Shaping a nanobody against a RelE/ParE family toxin

The starting design is a nanobody that lies across a helical face and a neighbouring strand of its target, a bacterial RelE/ParE family toxin from a type II toxin-antitoxin system. All structures and outcomes here are model predictions, and none comes from an experiment.

Target sequence: MQIRWLPSAAEDLEGIHEYLSSNHPNYAARTIRAIYEAVQGLRRFPYRGRPTSEPGVRVMQLPRSPYLIFYRLHEGAIEVLYIRHGAQDNPL

Starting nanobody: QVQLVESGGGLVQAGGSLRLSCAASGSILYILEMGWYRQAPGKERELVAAIDGKSGIIYADSVKGRFTISRDNAKNTVYLQMNSLKPEDTAVYYCNFLGFSRSRGGIVLDDYWGKGTPVTVSS

A model of the two together, with the target as the first chain:
């Protein structure tokens, strides 16, 4: 099963990378790797994320990270839609 | 499709120097991290050095002060300058790239690896 990133999701991860590298460099690489590995894990467990109010859209929270990964199954692939920070009052 | 091409390995005397390079080519959209790993016979692959896009640099304790990682963003190339080499540095050295690329099916985030370049340090 293929994993595809929508342009918005790729931009979200790029922004997370830029923010963490500049402001929290000790955690940047670990966080990026955790996001990558969590998304790769969907190949084996595509329904691991919980359903959302948007039909077909699921959300997965990383362990020890505030990031929420939104994805769907579409045309035999996993599509990463966007990434959000779990607390609206925390920038990023 | 992304391809990694390593060069600069070889045989060198202890105390000597080598410079490894790894050029990434293909439809690269964004580089999150580049690095060097090594694997000696009978051992697990271990991190040697990694560099992200902003100046985050990590070295294994065993190479700190002797090895220097650097990158040329215009050429999508990462370098490893290896000085004061020891027989314990003998291994196959692998280039690693984590990033976004364009494929036929869209934007892909992947962890790419070179084929490896052998380094032998003789006493």
């Amino acid at each position: 099963m293929q994993i595809r990133w929508l342009p918005s999701a790729a931009e979200d991860l790029e922004g997370i990378h830029e923010y963490l590298s500049s402001n929290h460099p000790n955690y940047a690489a670990r966080t990026i790797r955790a996001i990558y590995e969590a998304v790769q894990g969907l190949r084996r467990f595509p329904y691991r994320g919980r359903p959302t109010s948007e039909p077909g859209v699921r959300v997965m929270q990383l362990p020890r990270s505030p990031y929420l990964i939104f994805y769907r199954l579409h045309e035999g692939a996993i599509e990463v839609l966007y990434i959000r920070h779990g607390a609206q009052d925390n920038p990023l | 499709q992304v391809q990694l091409v390593e060069s600069g390995g070889g045989l060198v005397q202890a105390g000597g120097s080598l410079r490894l390079s790894c050029a990434a080519s293909g439809s690269i959209l964004y580089i999150l991290e580049m690095g060097w790993y090594r694997q000696a016979p009978g051992k697990e692959r271990e991190l040697v050095a990694a560099i992200d896009g902003k100046s985050g640099i990590i070295y294994a304790d065993s190479v700190k002060g002797r090895f220097t990682i650097s990158r040329d963003n215009a050429k999508n190339t990462v370098y490893l300058q290896m000085n004061s080499l020891k027989p314990e540095d003998t291994a196959v050295y692998y280039c690693n790239f984590l990033g976004f690329s364009r494929s036929r099916g869209g934007i892909v985030l992947d962890d790419y690896w070179g084929k490896g370049t052998p380094v032998t340090v003789s006493s």

Residues are numbered sequentially along each chain, without an antibody numbering scheme. The nanobody's CDR1 and CDR2 gather around target His17 and Ser21. In CDR3, Leu98, Phe100 and Leu109 cover a largely hydrophobic patch that includes target Trp5, Leu13 and Tyr36, while Ile107 pairs backbone to backbone with that Trp5. Binder Glu33 and Asp111 form salt bridges to target Arg33. Each variant is built on and compared with the template, the best design so far.

What does F100L/D111N do in CDR3? It is predicted to boost binding and becomes the template. Binder Leu100 keeps target Ala10 and Leu13 but gives up the phenylalanine's reach to Trp5 and Glu14. Asn111 drops the salt bridge to target Arg33 and hydrogen bonds to Tyr36. Binder Leu109 now reaches target Leu13, so the smaller Leu100 may let the loop settle better, though neither mutation is tested alone.

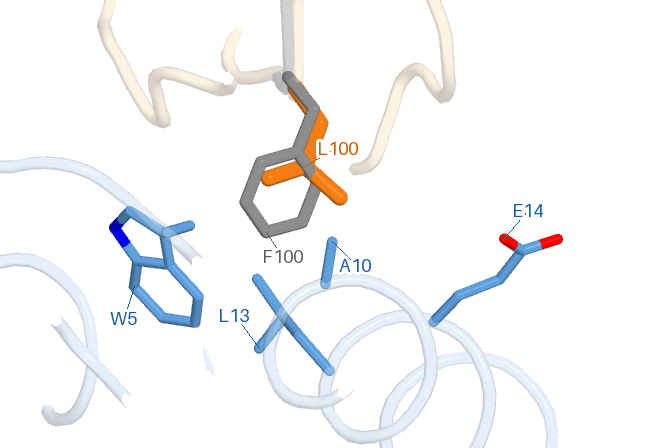
F100L beside target Trp5, Ala10, Leu13 and Glu14, with the old side chain gray, the new one orange and target residues blue. Dashes in these pictures mark polar contacts in a single prediction; the discussion ignores those that don't recur across predictions.

How does K54N/L100W fare? It is expected to be a much weaker binder, and the model cannot place it reliably. In the template, Lys54 in CDR2 only grazes the target, whereas Leu100 rests against target Ala10 and Leu13. Tryptophan may be too bulky for that spot on the helix.

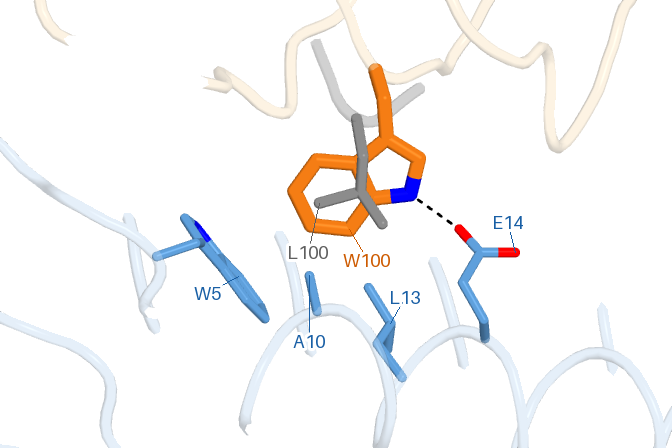
L100W with target Trp5, Ala10, Leu13 and Glu14.

What happens with L98D/N111T? The variant is far inferior by the score, with no dependable bound structure. Both template residues meet target Tyr36, Leu98 through packing and Asn111 through a hydrogen bond. Putting a charged aspartate where a leucine lay against an aromatic ring is a plausible cost.

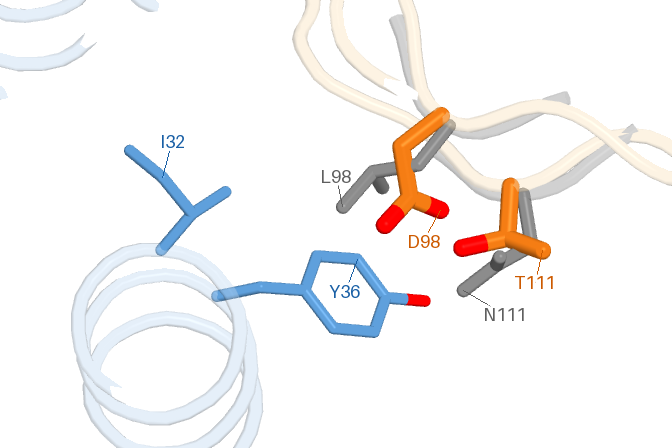
L98D/N111T laid onto the template's pose, with target Ile32 and Tyr36.

And G53A/L98G? This pair is predicted to diminish binding sharply, and its placement is also uncertain. Alanine adds a methyl group in CDR2 close to target His17 and Ser21, while glycine removes the side chain that met target Tyr36. Crowding at the first site or a cavity at the second could be responsible.

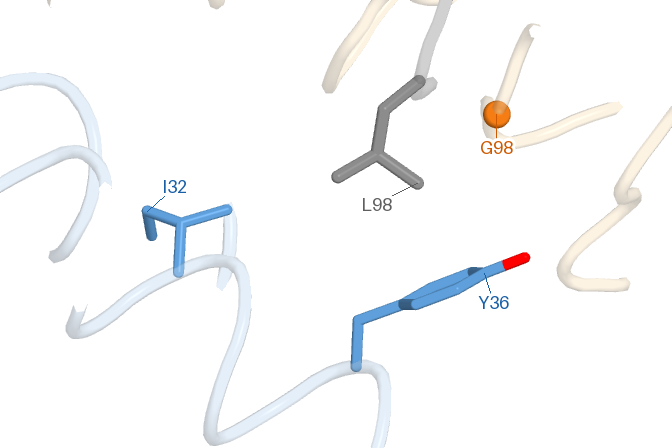
L98G near target Ile32 and Tyr36.

Where does Y30K/D52V lead? It is superior by the score and becomes the template. In CDR1, Lys30 leaves target His17 but stays against Glu14, where a positive charge should be at home. In CDR2, Val52 trades a hydrogen bond to target His17 for packing on His17 and Pro25, and binder Ile58 joins in at target Pro25 and Asn26. Better charge matching and a wider nonpolar contact may both contribute.

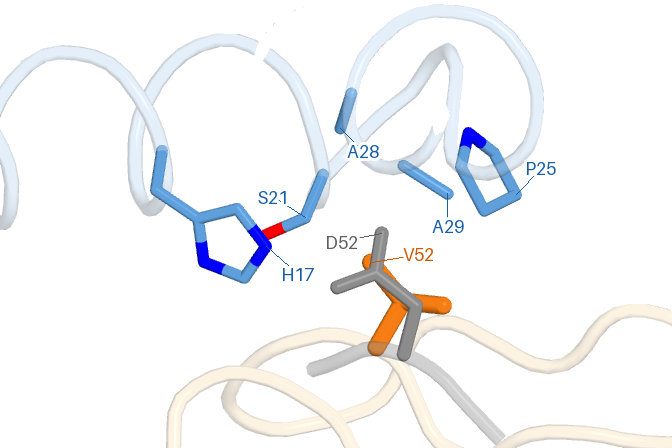
D52V among target His17, Ser21, Pro25, Ala28 and Ala29.

What comes of G56Q/L98F/I107L? A weaker binder is expected. Gln56 picks up target Pro25, and Phe98 meets the same target residues as the leucine did: Ile32, Arg33 and Tyr36. Leu107 keeps the backbone pairing with target Trp5 but loses Pro7 and Ala10, suggesting that isoleucine's branching fits better. Binder Leu32 also slips off target Leu13 and His17.

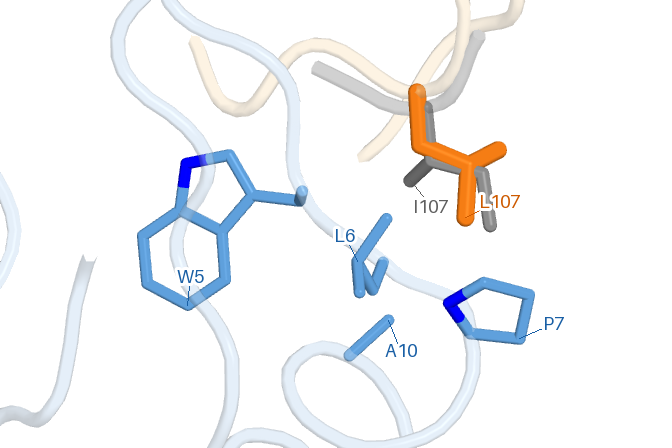
I107L with target Trp5, Leu6, Pro7 and Ala10.

How about L98I/L109S? Predicted binding falls steeply. Ile98 retains target Ile32 and Arg33 but misses Tyr36. The small, polar Ser109 touches only target Trp5, where leucine also reached Leu13 and Tyr36. Together they appear to uncover much of the hydrophobic patch.

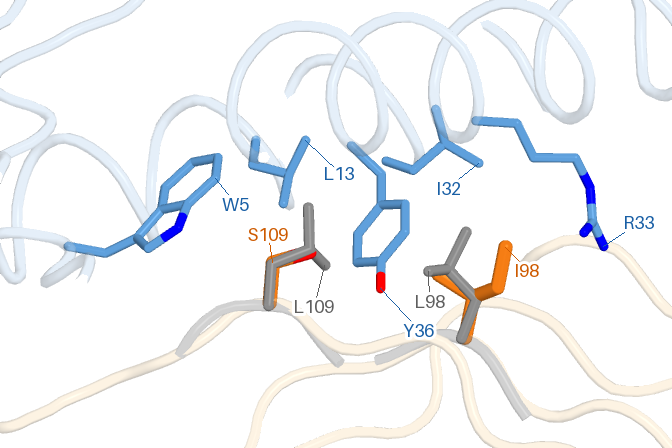
L109S and L98I facing target Trp5, Leu13, Ile32, Arg33 and Tyr36.

What is the effect of V52L/N96Y/L100M? The design is much inferior by the score. Leu52 shifts from target His17 toward Ala29, and Tyr96 in CDR3 loses the asparagine's hydrogen bond to target Arg33 without finding another partner. Met100 adds contact with target Leu13, but binder Leu32 leaves target His17 and Ile32. The larger side chains may be displacing the centre of the interface.

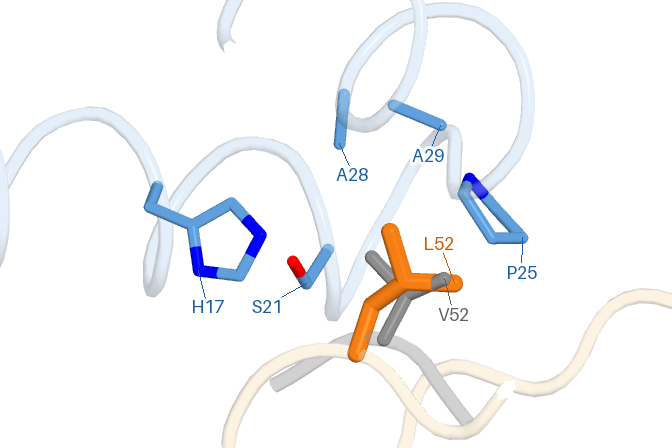
V52L with target His17, Ser21, Pro25, Ala28 and Ala29.

Does E33I/S103E change the picture? Predicted binding is about level, so the template stays. Ile33 in CDR1 gives up the salt bridge to target Arg33 and the hydrogen bond to His17, and packs against Ala29, Ile32 and Arg33. The backbones of binder Leu32 and Gly53 now hydrogen bond to target His17, which may compensate. Binder position 103 makes no lasting contact before or after.

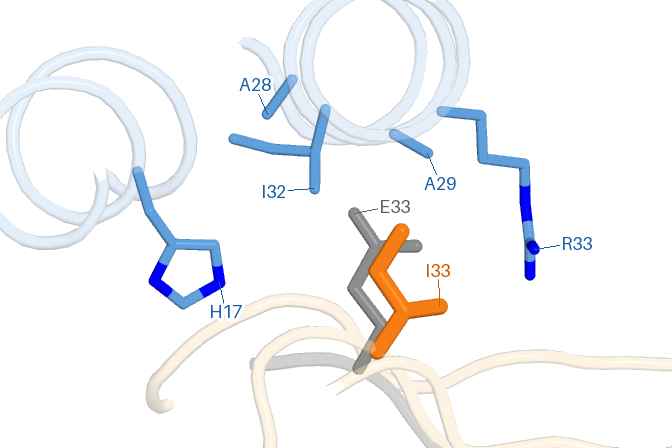
E33I beside target His17, Ala28, Ala29, Ile32 and Arg33.

What about K54N/G105E? The score is essentially unchanged, and neither mutation is kept. Asn54 gains a hydrogen bond to target Glu18, and Glu105 in CDR3 touches target Gln2. Such exposed contacts probably add little over contact with water. Since K54N is tolerated here, tryptophan is the likelier culprit in K54N/L100W.

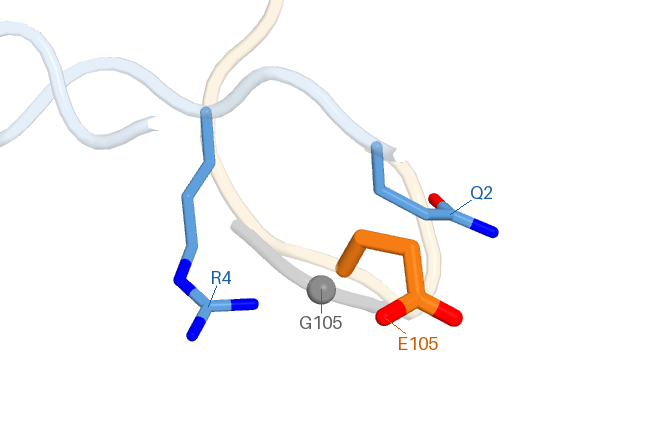
G105E near target Gln2 and Arg4.

How does E33I/S55T compare? It is expected to bind about as well as the template, which remains in place. Ile33 repeats its packing on target Ala29, Ile32 and Arg33, and the backbone bonds to target His17 reappear. Thr55 in CDR2 merely brushes target Ser22.

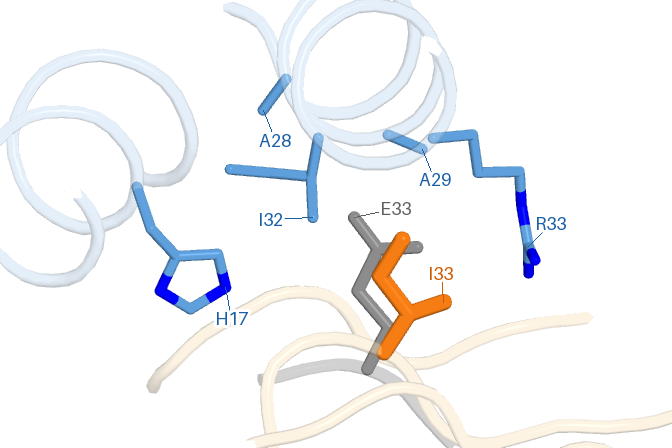
E33I with target His17, Ala28, Ala29, Ile32 and Arg33.

What follows from L32P/N111D? A large loss of binding is predicted. Pro32 in CDR1 keeps target His17 and Ile32 but loses Leu13, and its ring restricts the backbone. Asp111 recovers its salt bridge to target Arg33, while binder Glu33 loses its own. The starting design also had Asp111, so proline is a natural suspect, although the two effects are not separated.

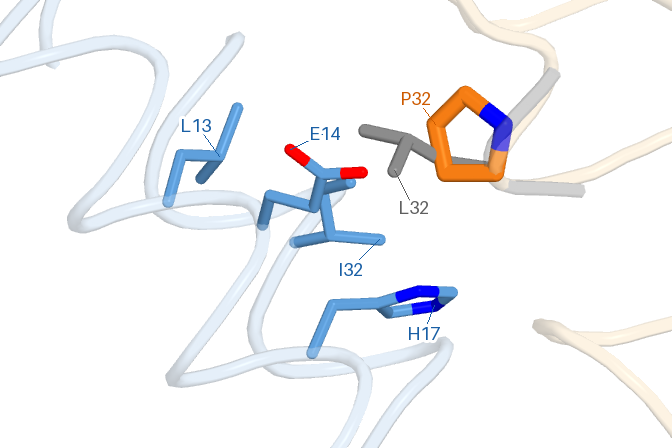
L32P with target Leu13, Glu14, His17 and Ile32.

Where does E33I/G99L/D110G stand? It is expected to be a stronger binder and becomes the template. Ile33 packs as before, again accompanied by the backbone bonds to target His17. In CDR3, Leu99 has no lasting target contact and Gly110 only skims target Tyr36. Both earlier E33I variants were neutral, which points to the CDR3 pair, perhaps through loop shape or the removal of a charge. The contacts do not explain the gain.

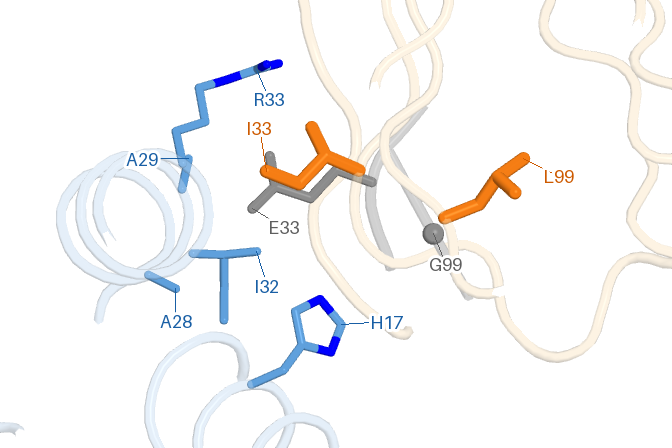
E33I and G99L, with target His17, Ala28, Ala29, Ile32 and Arg33.

What does K30R/L100M bring? The score hardly moves, and the template is retained. Arg30 adds a salt bridge to target Glu14, while Met100 stays on Glu14 and exchanges target Leu13 for Ala10. Methionine seems acceptable here, making it a less likely cause of the drop with V52L/N96Y/L100M.

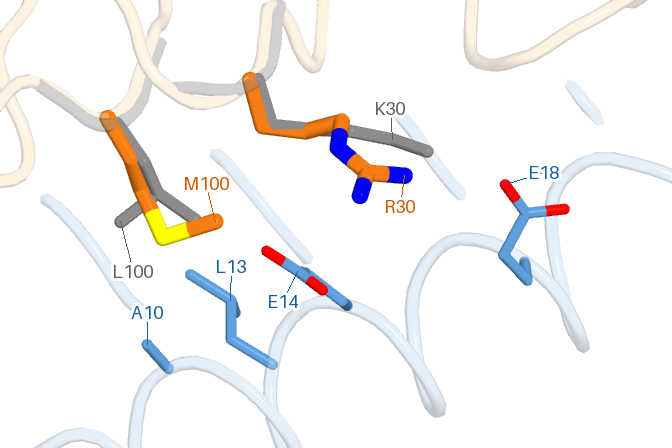
L100M and K30R near target Ala10, Leu13, Glu14 and Glu18.

How does L32F/G105R/N111Y turn out? It is predicted to diminish binding. Phe32 extends to target Glu14, Arg105 touches target Gln2, and Tyr111 hydrogen bonds to target Arg33. However, binder Asn96 loses its bond to that arginine, Ile33 leaves target Ile32, and Leu100 leaves target Glu14. The new aromatic rings may make their contacts at their neighbours' expense.

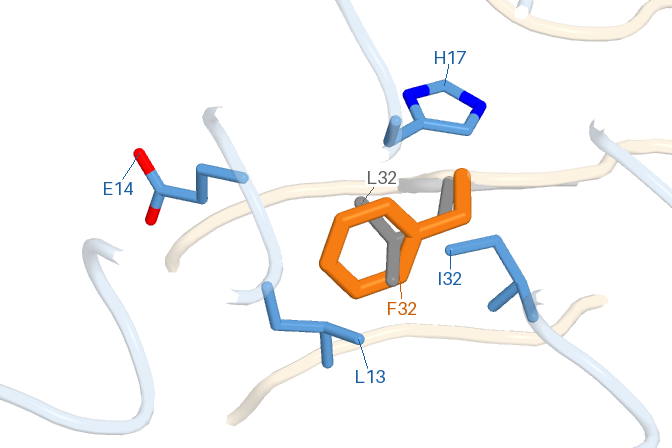
L32F against target Leu13, Glu14, His17 and Ile32.

And K30R/R104G? Expected binding is much the same, so the template stands. Arg30 again forms a salt bridge to target Glu14, and binder position 104 stays clear of the target with either residue. Lysine and arginine appear interchangeable at binder position 30.

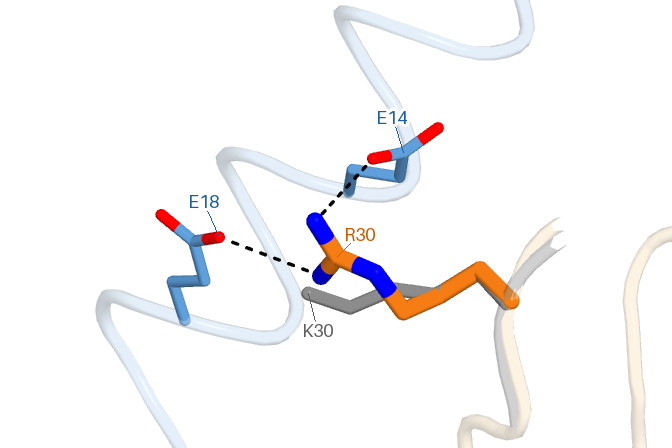
K30R beside target Glu14 and Glu18.

What does G105E/I107S/N111T do? It is inferior by the score. Glu105 gains a salt bridge to target Arg4, and Thr111 still rests on target Tyr36. Ser107 preserves the backbone pairing but loses the side-chain packing on target Trp5, Pro7 and Ala10. An exposed ion pair apparently cannot repay that nonpolar contact.

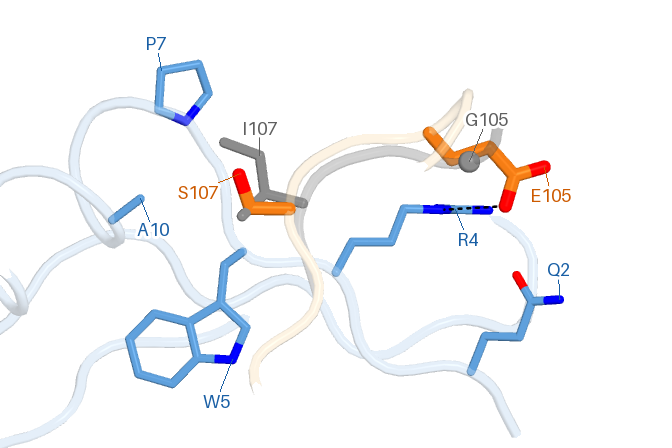
I107S and G105E with target Gln2, Arg4, Trp5, Pro7 and Ala10.

How does G53I/L100I/I107L fare? It is expected to be a weaker binder. Ile53 keeps the backbone bond to target His17, and Ile100 keeps target Leu13 and Glu14. Leu107 once more loses target Pro7 and Ala10, a recurring and plausible cost. Binder Leu32 also leaves target Ile32, and framework Tyr37 loses its hydrogen bond to target Arg33, so the cause may be shared.

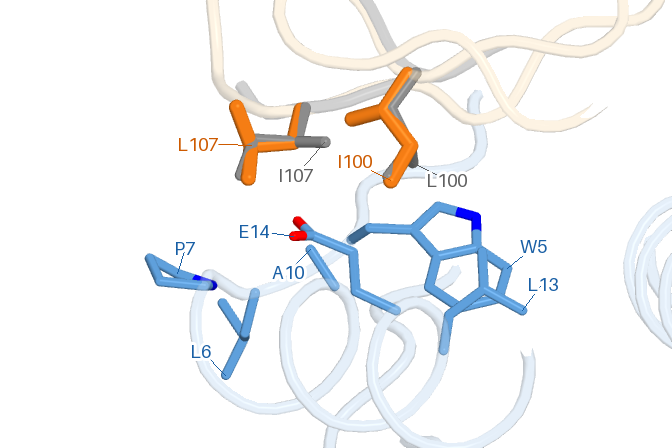
I107L and L100I with target Trp5, Leu6, Pro7, Ala10, Leu13 and Glu14.

The best design overall carries Y30K/E33I/D52V/G99L/F100L/D110G/D111N. It is far superior to the starting design by the score, and its interface is modelled with confidence.

Final nanobody: QVQLVESGGGLVQAGGSLRLSCAASGSILKILIMGWYRQAPGKERELVAAIVGKSGIIYADSVKGRFTISRDNAKNTVYLQMNSLKPEDTAVYYCNFLLLSRSRGGIVLGNYWGKGTPVTVSS

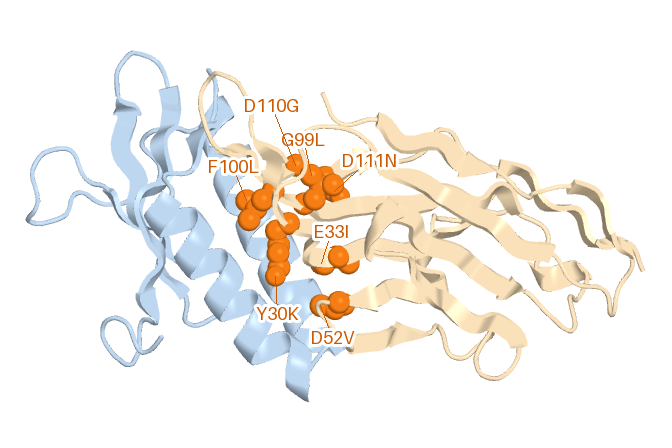
The final complex, with the target pale blue, the nanobody pale orange and the side chains that differ from the start as orange spheres.

Against this target, the predictions favor medium-sized aliphatic side chains at the core, though the mutations are all tested in groups. In CDR3, they favor Leu98 and Leu109 around target Tyr36, leucine or methionine at 100 beside the target's Ala10 to Glu14 stretch, and Ile107, which pairs with target Trp5 while covering Pro7 and Ala10. In CDR1, Leu32 bridges target Leu13, His17 and Ile32, and Ile33 lies on target Ala29, Ile32 and Arg33. Val52 and Ile58 supply nonpolar contact around target Ser21 and Pro25. The favored design keeps Leu99 and Gly110 too, for reasons its contacts leave open.

Around this core, the predictions favor lysine or arginine at binder position 30 near target Glu14, backbone bonds from Leu32 and Gly53 to target His17, and neutral partners, Asn96 and Tyr37, for target Arg33, with Asn111 against target Tyr36. They disfavor variants with proline or phenylalanine at binder position 32, tyrosine at 96, tryptophan at 100, or replacements at 98, 107 or 109. Extra polar contacts at the rim bring no predicted gain and are a poor trade for close packing.